# A nanobody against antilipopolysaccharide factor isoform 2

## The target surface

The surface that our binder covered on antilipopolysaccharide factor isoform 2 had two parts. One was a loop carrying a tryptophan among polar neighbours. The other was the end of a helix, where an isoleucine led into a glycine and a short connecting loop. The binder was a nanobody of 125 residues. Every structure and outcome here came from computation, and none from experiment.

The target sequence: MKLVVFISLVGLVLTENVNTKEKLLTYIAQELTWHGRNGSVTFLHNKCEFSVTPKSKDWMPYHESNFSCPDWTNIVGEAEGRCRVITAAKAAKDFVVRALDIGLFNFYDGKAWLFSELATDTNNIMLSL

The starting nanobody: QVQLVESGGGSVQAGGSLRLSCAASGQTSGITVYGWFRQAPGKEREGVAALFTGSGKTYYADSVKGRFTVSLDNAKNTVYLQMNSLKPEDTALYYCAANKFASDEYLSPSSYDYWGQGTQVTVSA

Here is the predicted structure of the unmutated complex.
């Protein structure tokens, strides 16, 4: 199940036209969240980190997430929500949207990073089979 | 440690052009942003232009948009400010600045740690 879903997602990204800003940044945020699930990830040679703060709202569990690269920029991606993983992905998305807009990285370097990470993921799966 | 050295300043008639250069040396590989600033006598230093090195994206103060162009030659570690259609109000001491940390306040002097000595631009009517 997980392997088939992962291969299908990688195949979708590799075959999909990521020439739009929204599609590219969405896939970058998902990849950052996957590789940053232990709290930190490297993005374009910069150490970046997730900070998750559990909260309660109306007697229900709730998360606030930040994504930041503190040695690179003062931009902080922020999100909140009930699902830990989705909230983290939204924080990463907020960061990469703001970072691309200001010009911290360019579209083509972001795309190259994404495809390099996806190729590495695919290779690791193939070698483990 | 980054050193910045400006050149290309001088006197020019209104409507003329000048090209300023800023040679960066030392540990330049970590620079994320270059800025051009100016200070007229009796006024505060103001941001003129900024260039982010990761993308080449440029920003300009409203007073210079369409007239000034900032560019970077990575091979020479040199930042340029092309100033066209110069006006007497452009008369100022022009500074090159750089920073390793990228701030979203890229036209604020407080966002920059490294500064040149400045080069004078004088525009006569």
């Amino acid at each position: 199940m997980k392997l088939v879903v992962f291969i299908s997602l990688v195949g979708l990204v590799l075959t999909e036209n990521v020439n739009t800003k929204e599609k590219l940044l969405t896939y970058i945020a998902q990849e950052l969240t996957w590789h940053g699930r232990n709290g930190s990830v490297t993005f374009l040679h910069n150490k970046c980190e997730f900070s998750v703060t559990p909260k309660s709202k109306d007697w229900m569990p709730y998360h606030e997430s930040n994504f930041s690269c503190p040695d690179w920029t003062n931009i902080v991606g922020e999100a909140e929500g009930r699902c830990r993983v989705i909230t983290a992905a939204k924080a990463a998305k907020d960061f990469v949207v703001r970072a691309l807009d200001i010009g911290l990285f360019n579209f083509y370097d972001g795309k190259a990073w994404l495809f390099s990470e996806l190729a590495t993921d695919t290779n690791n799966i193939m070698l483990s089979l | 440690q980054v050193q910045l050295v400006e050149s290309g300043g001088g006197s020019v008639q209104a409507g003329g052009s000048l090209r300023l250069s800023c040679a960066a040396s030392g540990q330049t590989s970590g620079i994320t942003v270059y800025g051009w600033f100016r200070q007229a006598p009796g006024k505060e230093r103001e941001g003129v232009a900024a260039l982010f090195t990761g993308s080449g994206k440029t920003y300009y103060a409203d007073s210079v948009k369409g007239r000034f162009t900032v560019s970077l030659d990575n091979a020479k570690n040199t930042v340029y400010l092309q100033m066209n259609s110069l006006k007497p109000e452009d008369t100022a001491l022009y500074y090159c600045a750089a920073n390793k940390f990228a701030s979203d306040e890229y036209l604020s002097p407080s966002s920059y740690d490294y500064w040149g000595q400045g080069t004078q631009v004088t525009v006569s009517a």

Numbering ran sequentially along each chain, without an antibody scheme. In the starting model, the binder's CDR2 held the helix end. Its Phe52, Ser55, Lys57 and Tyr59 gathered around target Asp101, Ile102 and Gly103, with the last three of those binder residues hydrogen bonding to the target backbone. CDR3 lay along the target loop from Asp71 to Asn74 and also reached target Ile102.

Each variant was made from the best design so far, which we will call the incumbent, and compared with it.

## Around target Trp72 and Ile102

With T32N in place, the binder was predicted to underperform the incumbent by a wide margin. Binder Thr32, in CDR1, had only grazed target Trp72. Asparagine kept the position polar but exchanged a branched side chain for an amide, and the variant could not be placed reliably on the target. So faint a contact did not explain so large a loss.

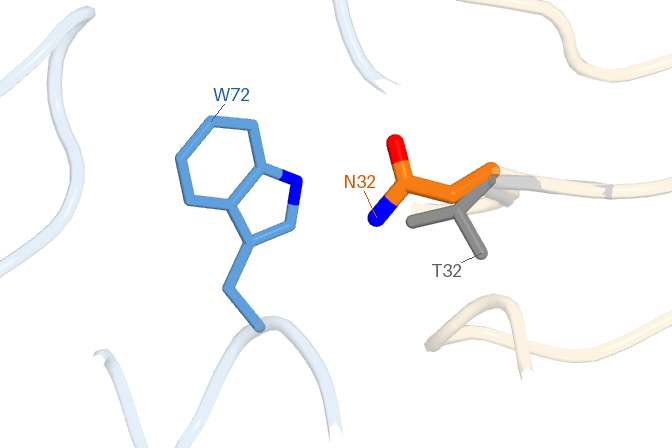
T32N beside target Trp72, laid onto the incumbent's pose, with the old side chain in gray, the new one in orange and the target in blue. Throughout, dashed lines are the polar contacts of just the one model drawn; a bond that most other predictions lack is treated as absent in the text.

The computed affinity conferred by F52H/K100I trailed far behind that of the incumbent. Binder Phe52 had rested against target Ile102 and Gly103, while binder Lys100 brushed target Trp72. No dependable binding mode emerged. The smaller, more polar histidine may have been a poor partner for isoleucine, but the two mutations were never separated.

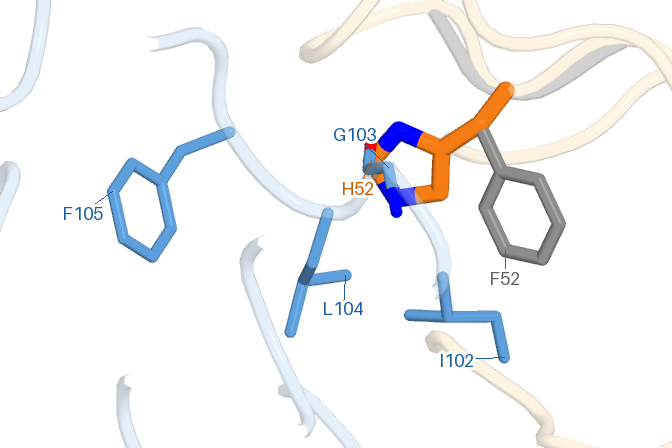
F52H superimposed on the incumbent's pose, with target Ile102, Gly103, Leu104 and Phe105.

The Y106Q variant lost a great deal of predicted affinity. Binder Tyr106, in CDR3, had packed against target Ile102, and with glutamine there the model of the complex became uncertain. A flexible polar amide probably could not replace the broad face of an aromatic ring against that hydrocarbon side chain.

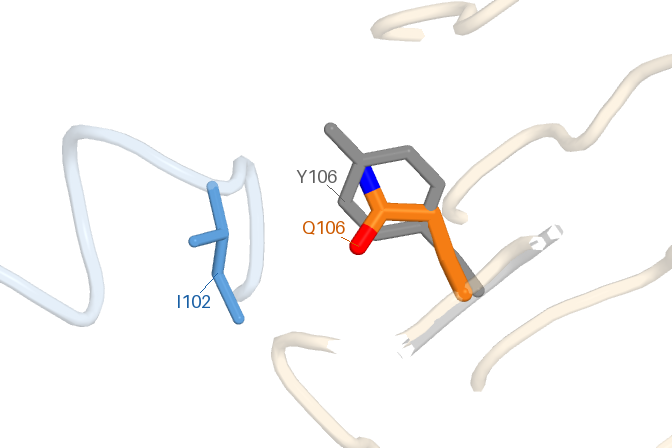
Y106Q beside target Ile102.

Next came G54P/D104K, and the computed verdict was strongly detrimental. Binder Gly54 had skimmed target Gly103 through Asn106 as well as Asp109, and binder Asp104 had hydrogen bonded to target Asn74. The variant found no convincing placement. Proline restricted the backbone in CDR2 while lysine reversed a charge in CDR3, and either could have been responsible.

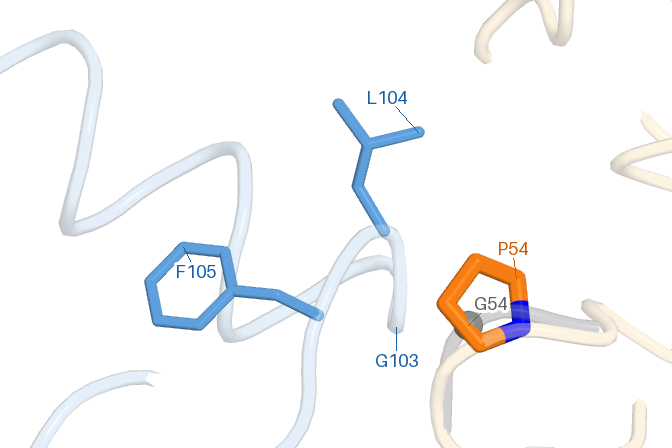
G54P laid onto the incumbent's pose, with target Gly103, Leu104 and Phe105.

Introducing K57I sharply lowered the binder's predicted affinity. Binder Lys57 had done two jobs, hydrogen bonding to the backbone of target Asp101 and leaning on target Gly103. An isoleucine side chain had no way to donate that bond, which may be why the complex could no longer be modelled with confidence.

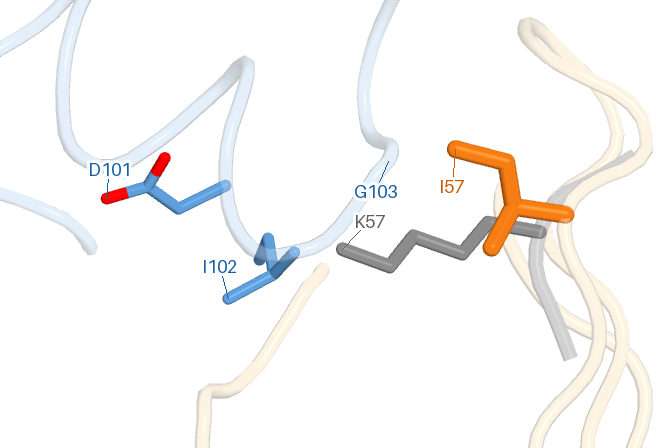
K57I with target Asp101, Ile102 and Gly103.

## CDR1, CDR3 and the tryptophan loop

With T32A in place, the binder fell far short of the incumbent in the predictions. Alanine removed the hydroxyl and methyl groups of binder Thr32, and no trustworthy pose remained. The original light touch on target Trp72 again offered little explanation, although threonine might have helped to shape the binder's own loops.

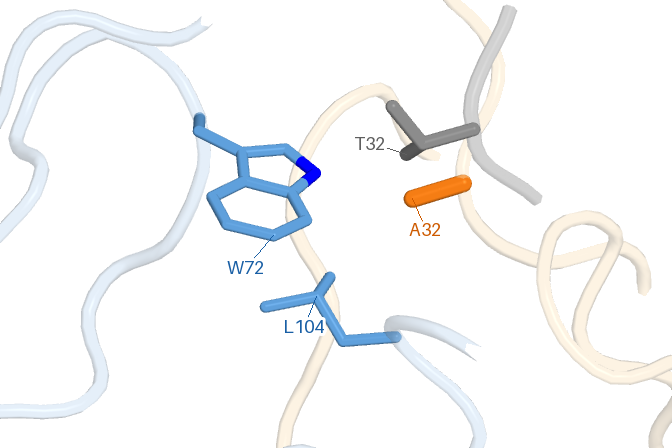
T32A with target Trp72 and Leu104.

The modelled affinity conferred by T32E/G54P lay far below the incumbent's. Binder Thr32 and Gly54 had made only glancing contacts, one at the tryptophan loop and the other just beyond the helix end. With a negative charge at the first and a rigid ring at the second, the binder's placement was unresolved. Both proline variants had now fared poorly, though each carried a second mutation.

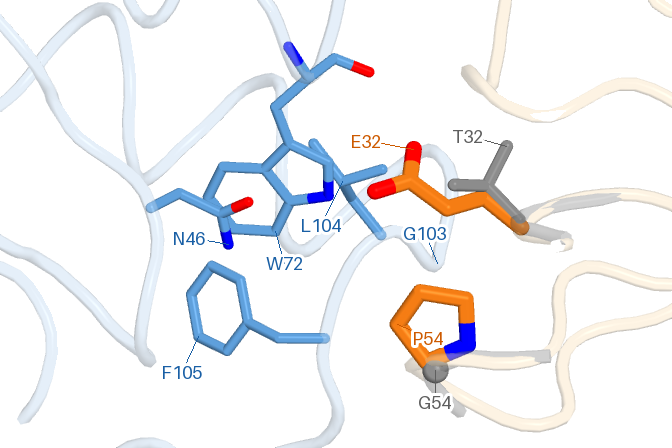
T32E/G54P overlaid on the incumbent's pose, with target Asn46, Trp72, Gly103, Leu104 and Phe105.

The F101R/D104T variant suffered a large drop in predicted affinity. Binder Phe101 had lain across target Asp71, Trp72, Thr73 and Asn74, and binder Asp104 had bonded to that same asparagine. You might expect arginine to pair with target Asp71, but there was no credible pose to support that. Lost packing or a lost hydrogen bond could each have contributed, and the starting design remained the incumbent.

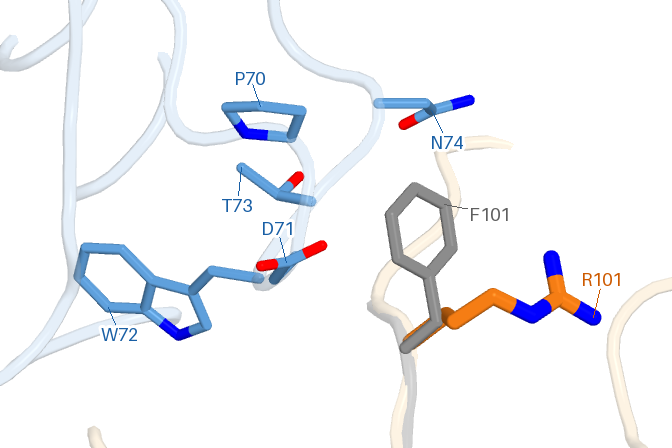
F101R laid onto the incumbent's pose, with the target loop from Pro70 to Asn74.

Next came T32N/F101V, and the computed verdict was strongly beneficial. Binder Val101 packed against target Asp71, Thr73 and Asn74, giving up the packing that phenylalanine had made with target Trp72. Binder Asn32 lightly touched target Asp71 and Trp72.

Recall that T32N alone had been very damaging. Adding F101V therefore made the difference in that background, perhaps because a compact hydrophobic side chain let CDR3 settle more comfortably against the loop. Valine was never tried alone, so whether asparagine helped or was merely tolerated stayed open. This variant became the incumbent, and both mutations were carried forward.

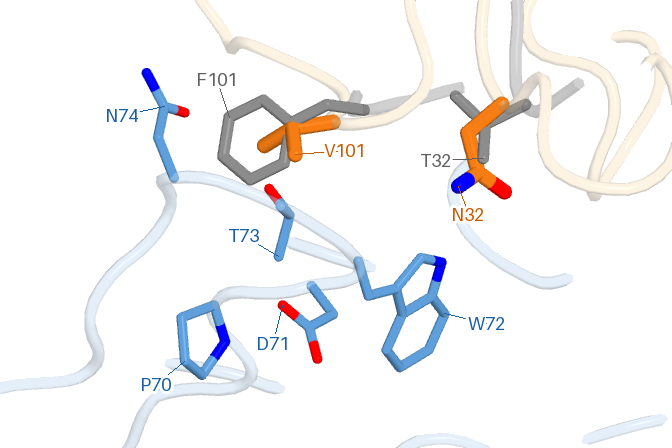
T32N/F101V with target Pro70, Asp71, Trp72, Thr73 and Asn74.

Introducing N32R into this new incumbent greatly lowered its expected affinity. Where asparagine had hardly reached the target, binder Arg32 hydrogen bonded to target Asn46 and packed against target Trp72. Binder Asp104 also came to rest on target Ile102. However, binder Ser55 lost its backbone-to-backbone bond with target Gly103, and binder Tyr106 lost its packing against target Ile102. The new contacts seemed to have come at the expense of more valuable ones at the helix end.

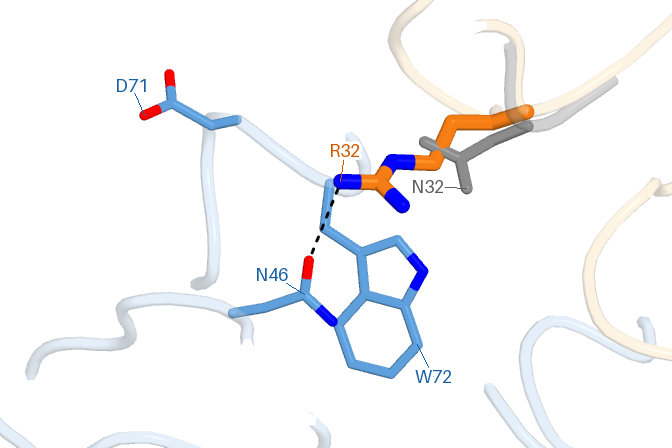
N32R with target Asn46, Asp71 and Trp72.

With G54A/A102H in place, the binder was computed to perform far worse than the incumbent. The backbone of binder Ala102 had hydrogen bonded to the backbones of target Trp72 and Asn74, and also to target Thr73. The variant gave no reliable complex. Such close pairing may have left little room for histidine, although the methyl added at binder Gly54 could also have crowded the target.

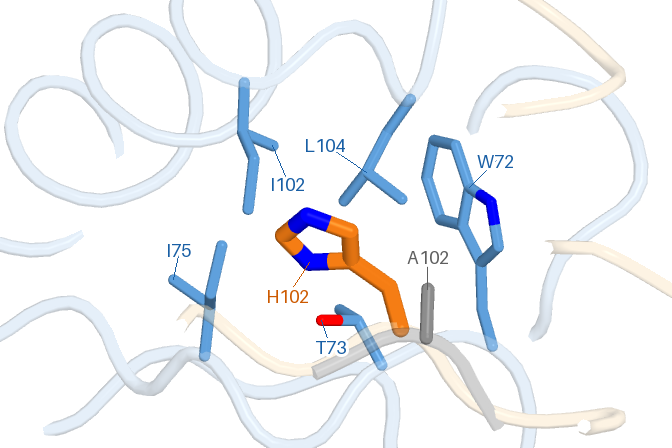
A102H superimposed on the incumbent's pose, with target Trp72, Thr73, Ile75, Ile102 and Leu104.

The predicted affinity conferred by K100G/S103Y trailed the incumbent's by a long way. Binder Lys100 had grazed target Asp71 and Trp72, and binder Ser103 had hydrogen bonded to target Asn74. Afterwards the binding mode was uncertain. Glycine may have loosened CDR3, or tyrosine may have been too long to make serine's bond.

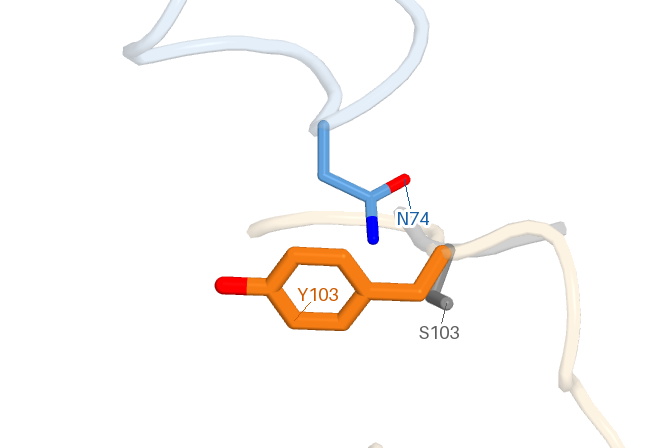
S103Y laid onto the incumbent's pose, beside target Asn74.

## The CDR2 turn and the middle of CDR3

The G54D variant lost much of its computed affinity. Binder Gly54 had sat lightly against target Gly103 through Asn106, and aspartate left the binder without a well-defined pose. Here the glycine was changed alone, so the loss belonged to this position. The turn may have needed glycine's lack of a side chain or its unusual backbone freedom, and either would also fit the proline and alanine variants.

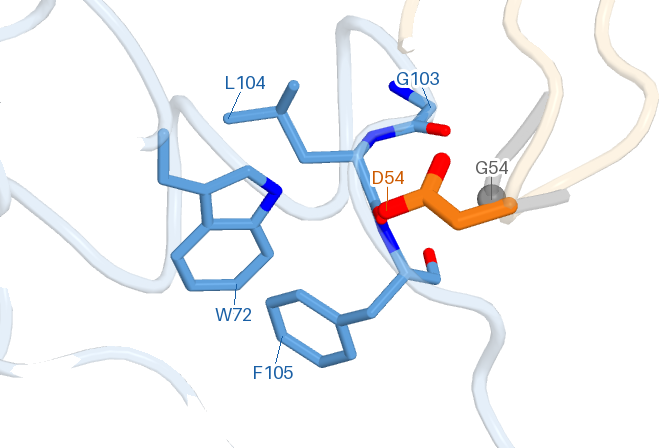
G54D overlaid on the incumbent's pose, with target Trp72, Gly103, Leu104 and Phe105.

For E105R, the computed verdict was beneficial. Neither the old glutamate nor the new arginine at binder position 105 kept a steady contact with the target, so the contacts did not explain the gain. Reversing the charge might have suited a site containing several aspartates, or altered the shape of CDR3. The variant became the incumbent, adding E105R to T32N/F101V.

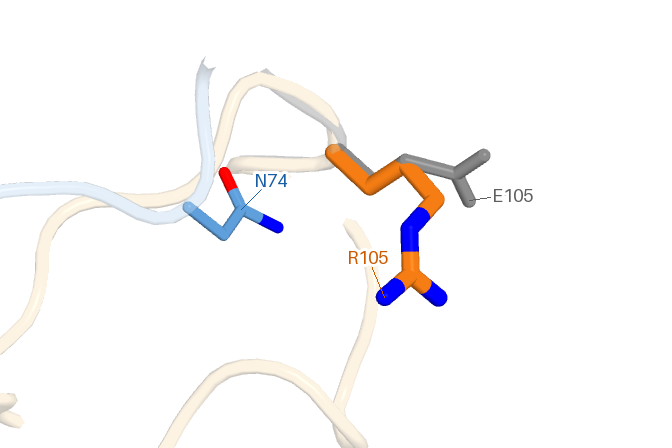
E105R with target Asn74.

Introducing G54F/D104Y steeply lowered the modelled affinity. In this incumbent, binder Asp104 only brushed target Asn74, Ile75 and Ile102, while binder Gly54 still skimmed the target loop beyond the helix. Two aromatic rings offered more surface for packing, yet no dependable complex resulted. Crowding at the glycine was a plausible cause, though the tyrosine could not be cleared.

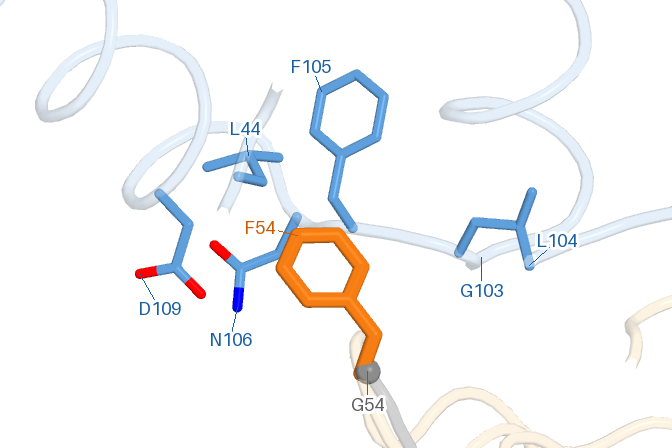
G54F laid onto the incumbent's pose, with target Leu44, Gly103 through Asn106, and Asp109.

With S55H in place, the binder was predicted to underperform the incumbent severely. Binder Ser55 had nestled against target Gly103 and Asn106, bonding to the glycine's backbone through both its own backbone and its side chain. Histidine instead packed against target Phe105 and Asn106 and hydrogen bonded to target Asn106 and Asp109. Binder Lys57 gained packing against target Asp101, but binder Phe52 lost its packing against target Gly103 and Leu104. As with N32R, new contacts apparently could not repay a disturbed fit around target Gly103.

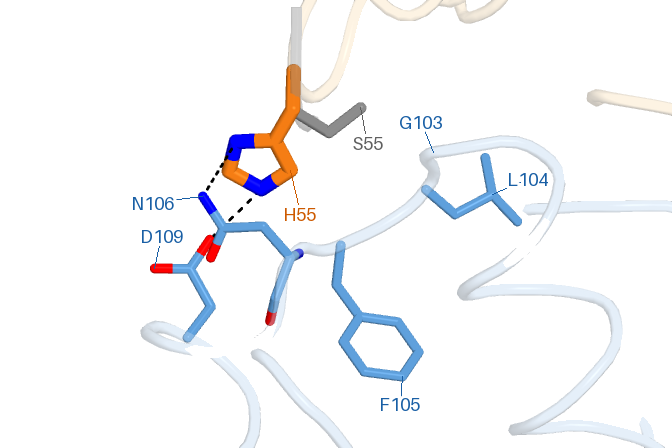
S55H with target Gly103, Leu104, Phe105, Asn106 and Asp109.

The expected affinity conferred by G54N/D104S fell far below that of the incumbent. Binder Gly54 and Asp104 had touched the target only lightly, and both replacements were modest in size and polar, yet the variant could not be positioned with any assurance. This agreed with a need for glycine in the CDR2 turn, without excluding a cost from the serine.

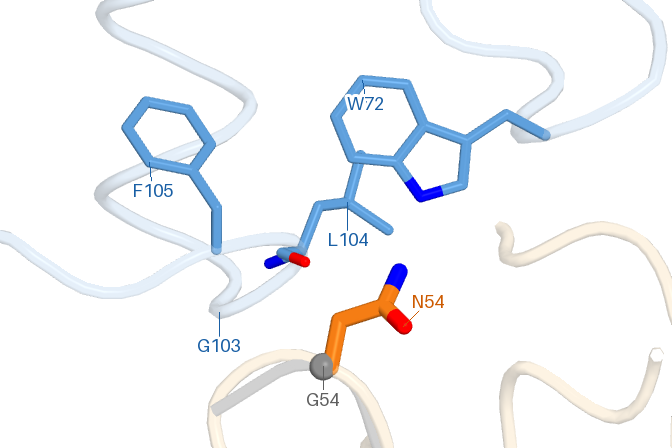
G54N superimposed on the incumbent's pose, with target Trp72, Gly103, Leu104 and Phe105.

## The whole interface

The best design overall was T32N/F101V/E105R. It was predicted to bind far better than the starting nanobody, and its interface was modelled with confidence.

Its sequence: QVQLVESGGGSVQAGGSLRLSCAASGQTSGINVYGWFRQAPGKEREGVAALFTGSGKTYYADSVKGRFTVSLDNAKNTVYLQMNSLKPEDTALYYCAANKVASDRYLSPSSYDYWGQGTQVTVSA

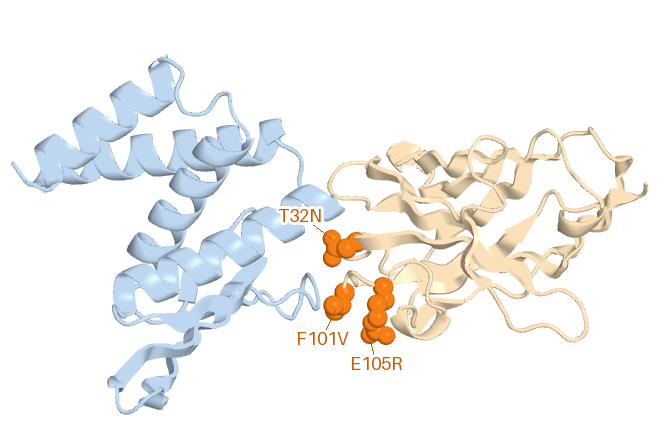
The whole final complex, with the target in pale blue, the binder in pale orange and the side chains of T32N/F101V/E105R as orange spheres.

So what did this target want from a binder? At the helix end, the predictions favored aromatic packing around target Ile102, supplied by binder Phe52, Tyr59 and Tyr106. They also favored hydrogen bonds to the target backbone from Asp101 to Gly103, made by the binder's small Ser55, long Lys57 and Tyr59. Glycine was preferred at binder position 54, since every variant that replaced it fared far worse, though only aspartate was tried alone.

At the tryptophan loop, the predictions favored a compact valine at binder position 101, in the company of Asn32. The best design kept a small Ala102 for backbone pairing and a short, polar Ser103 for bonding to target Asn74. Arginine was preferred to glutamate at binder position 105, despite having no steady contact.

The predictions argued against bulk in the CDR2 turn, against trading binder Tyr106 for an amide or Lys57 for a hydrocarbon, and against treating lightly touching positions such as binder 32 and 54 as free to change. Above all, they favored preserving the fit around target Ile102 and Gly103 over adding contacts at its edges.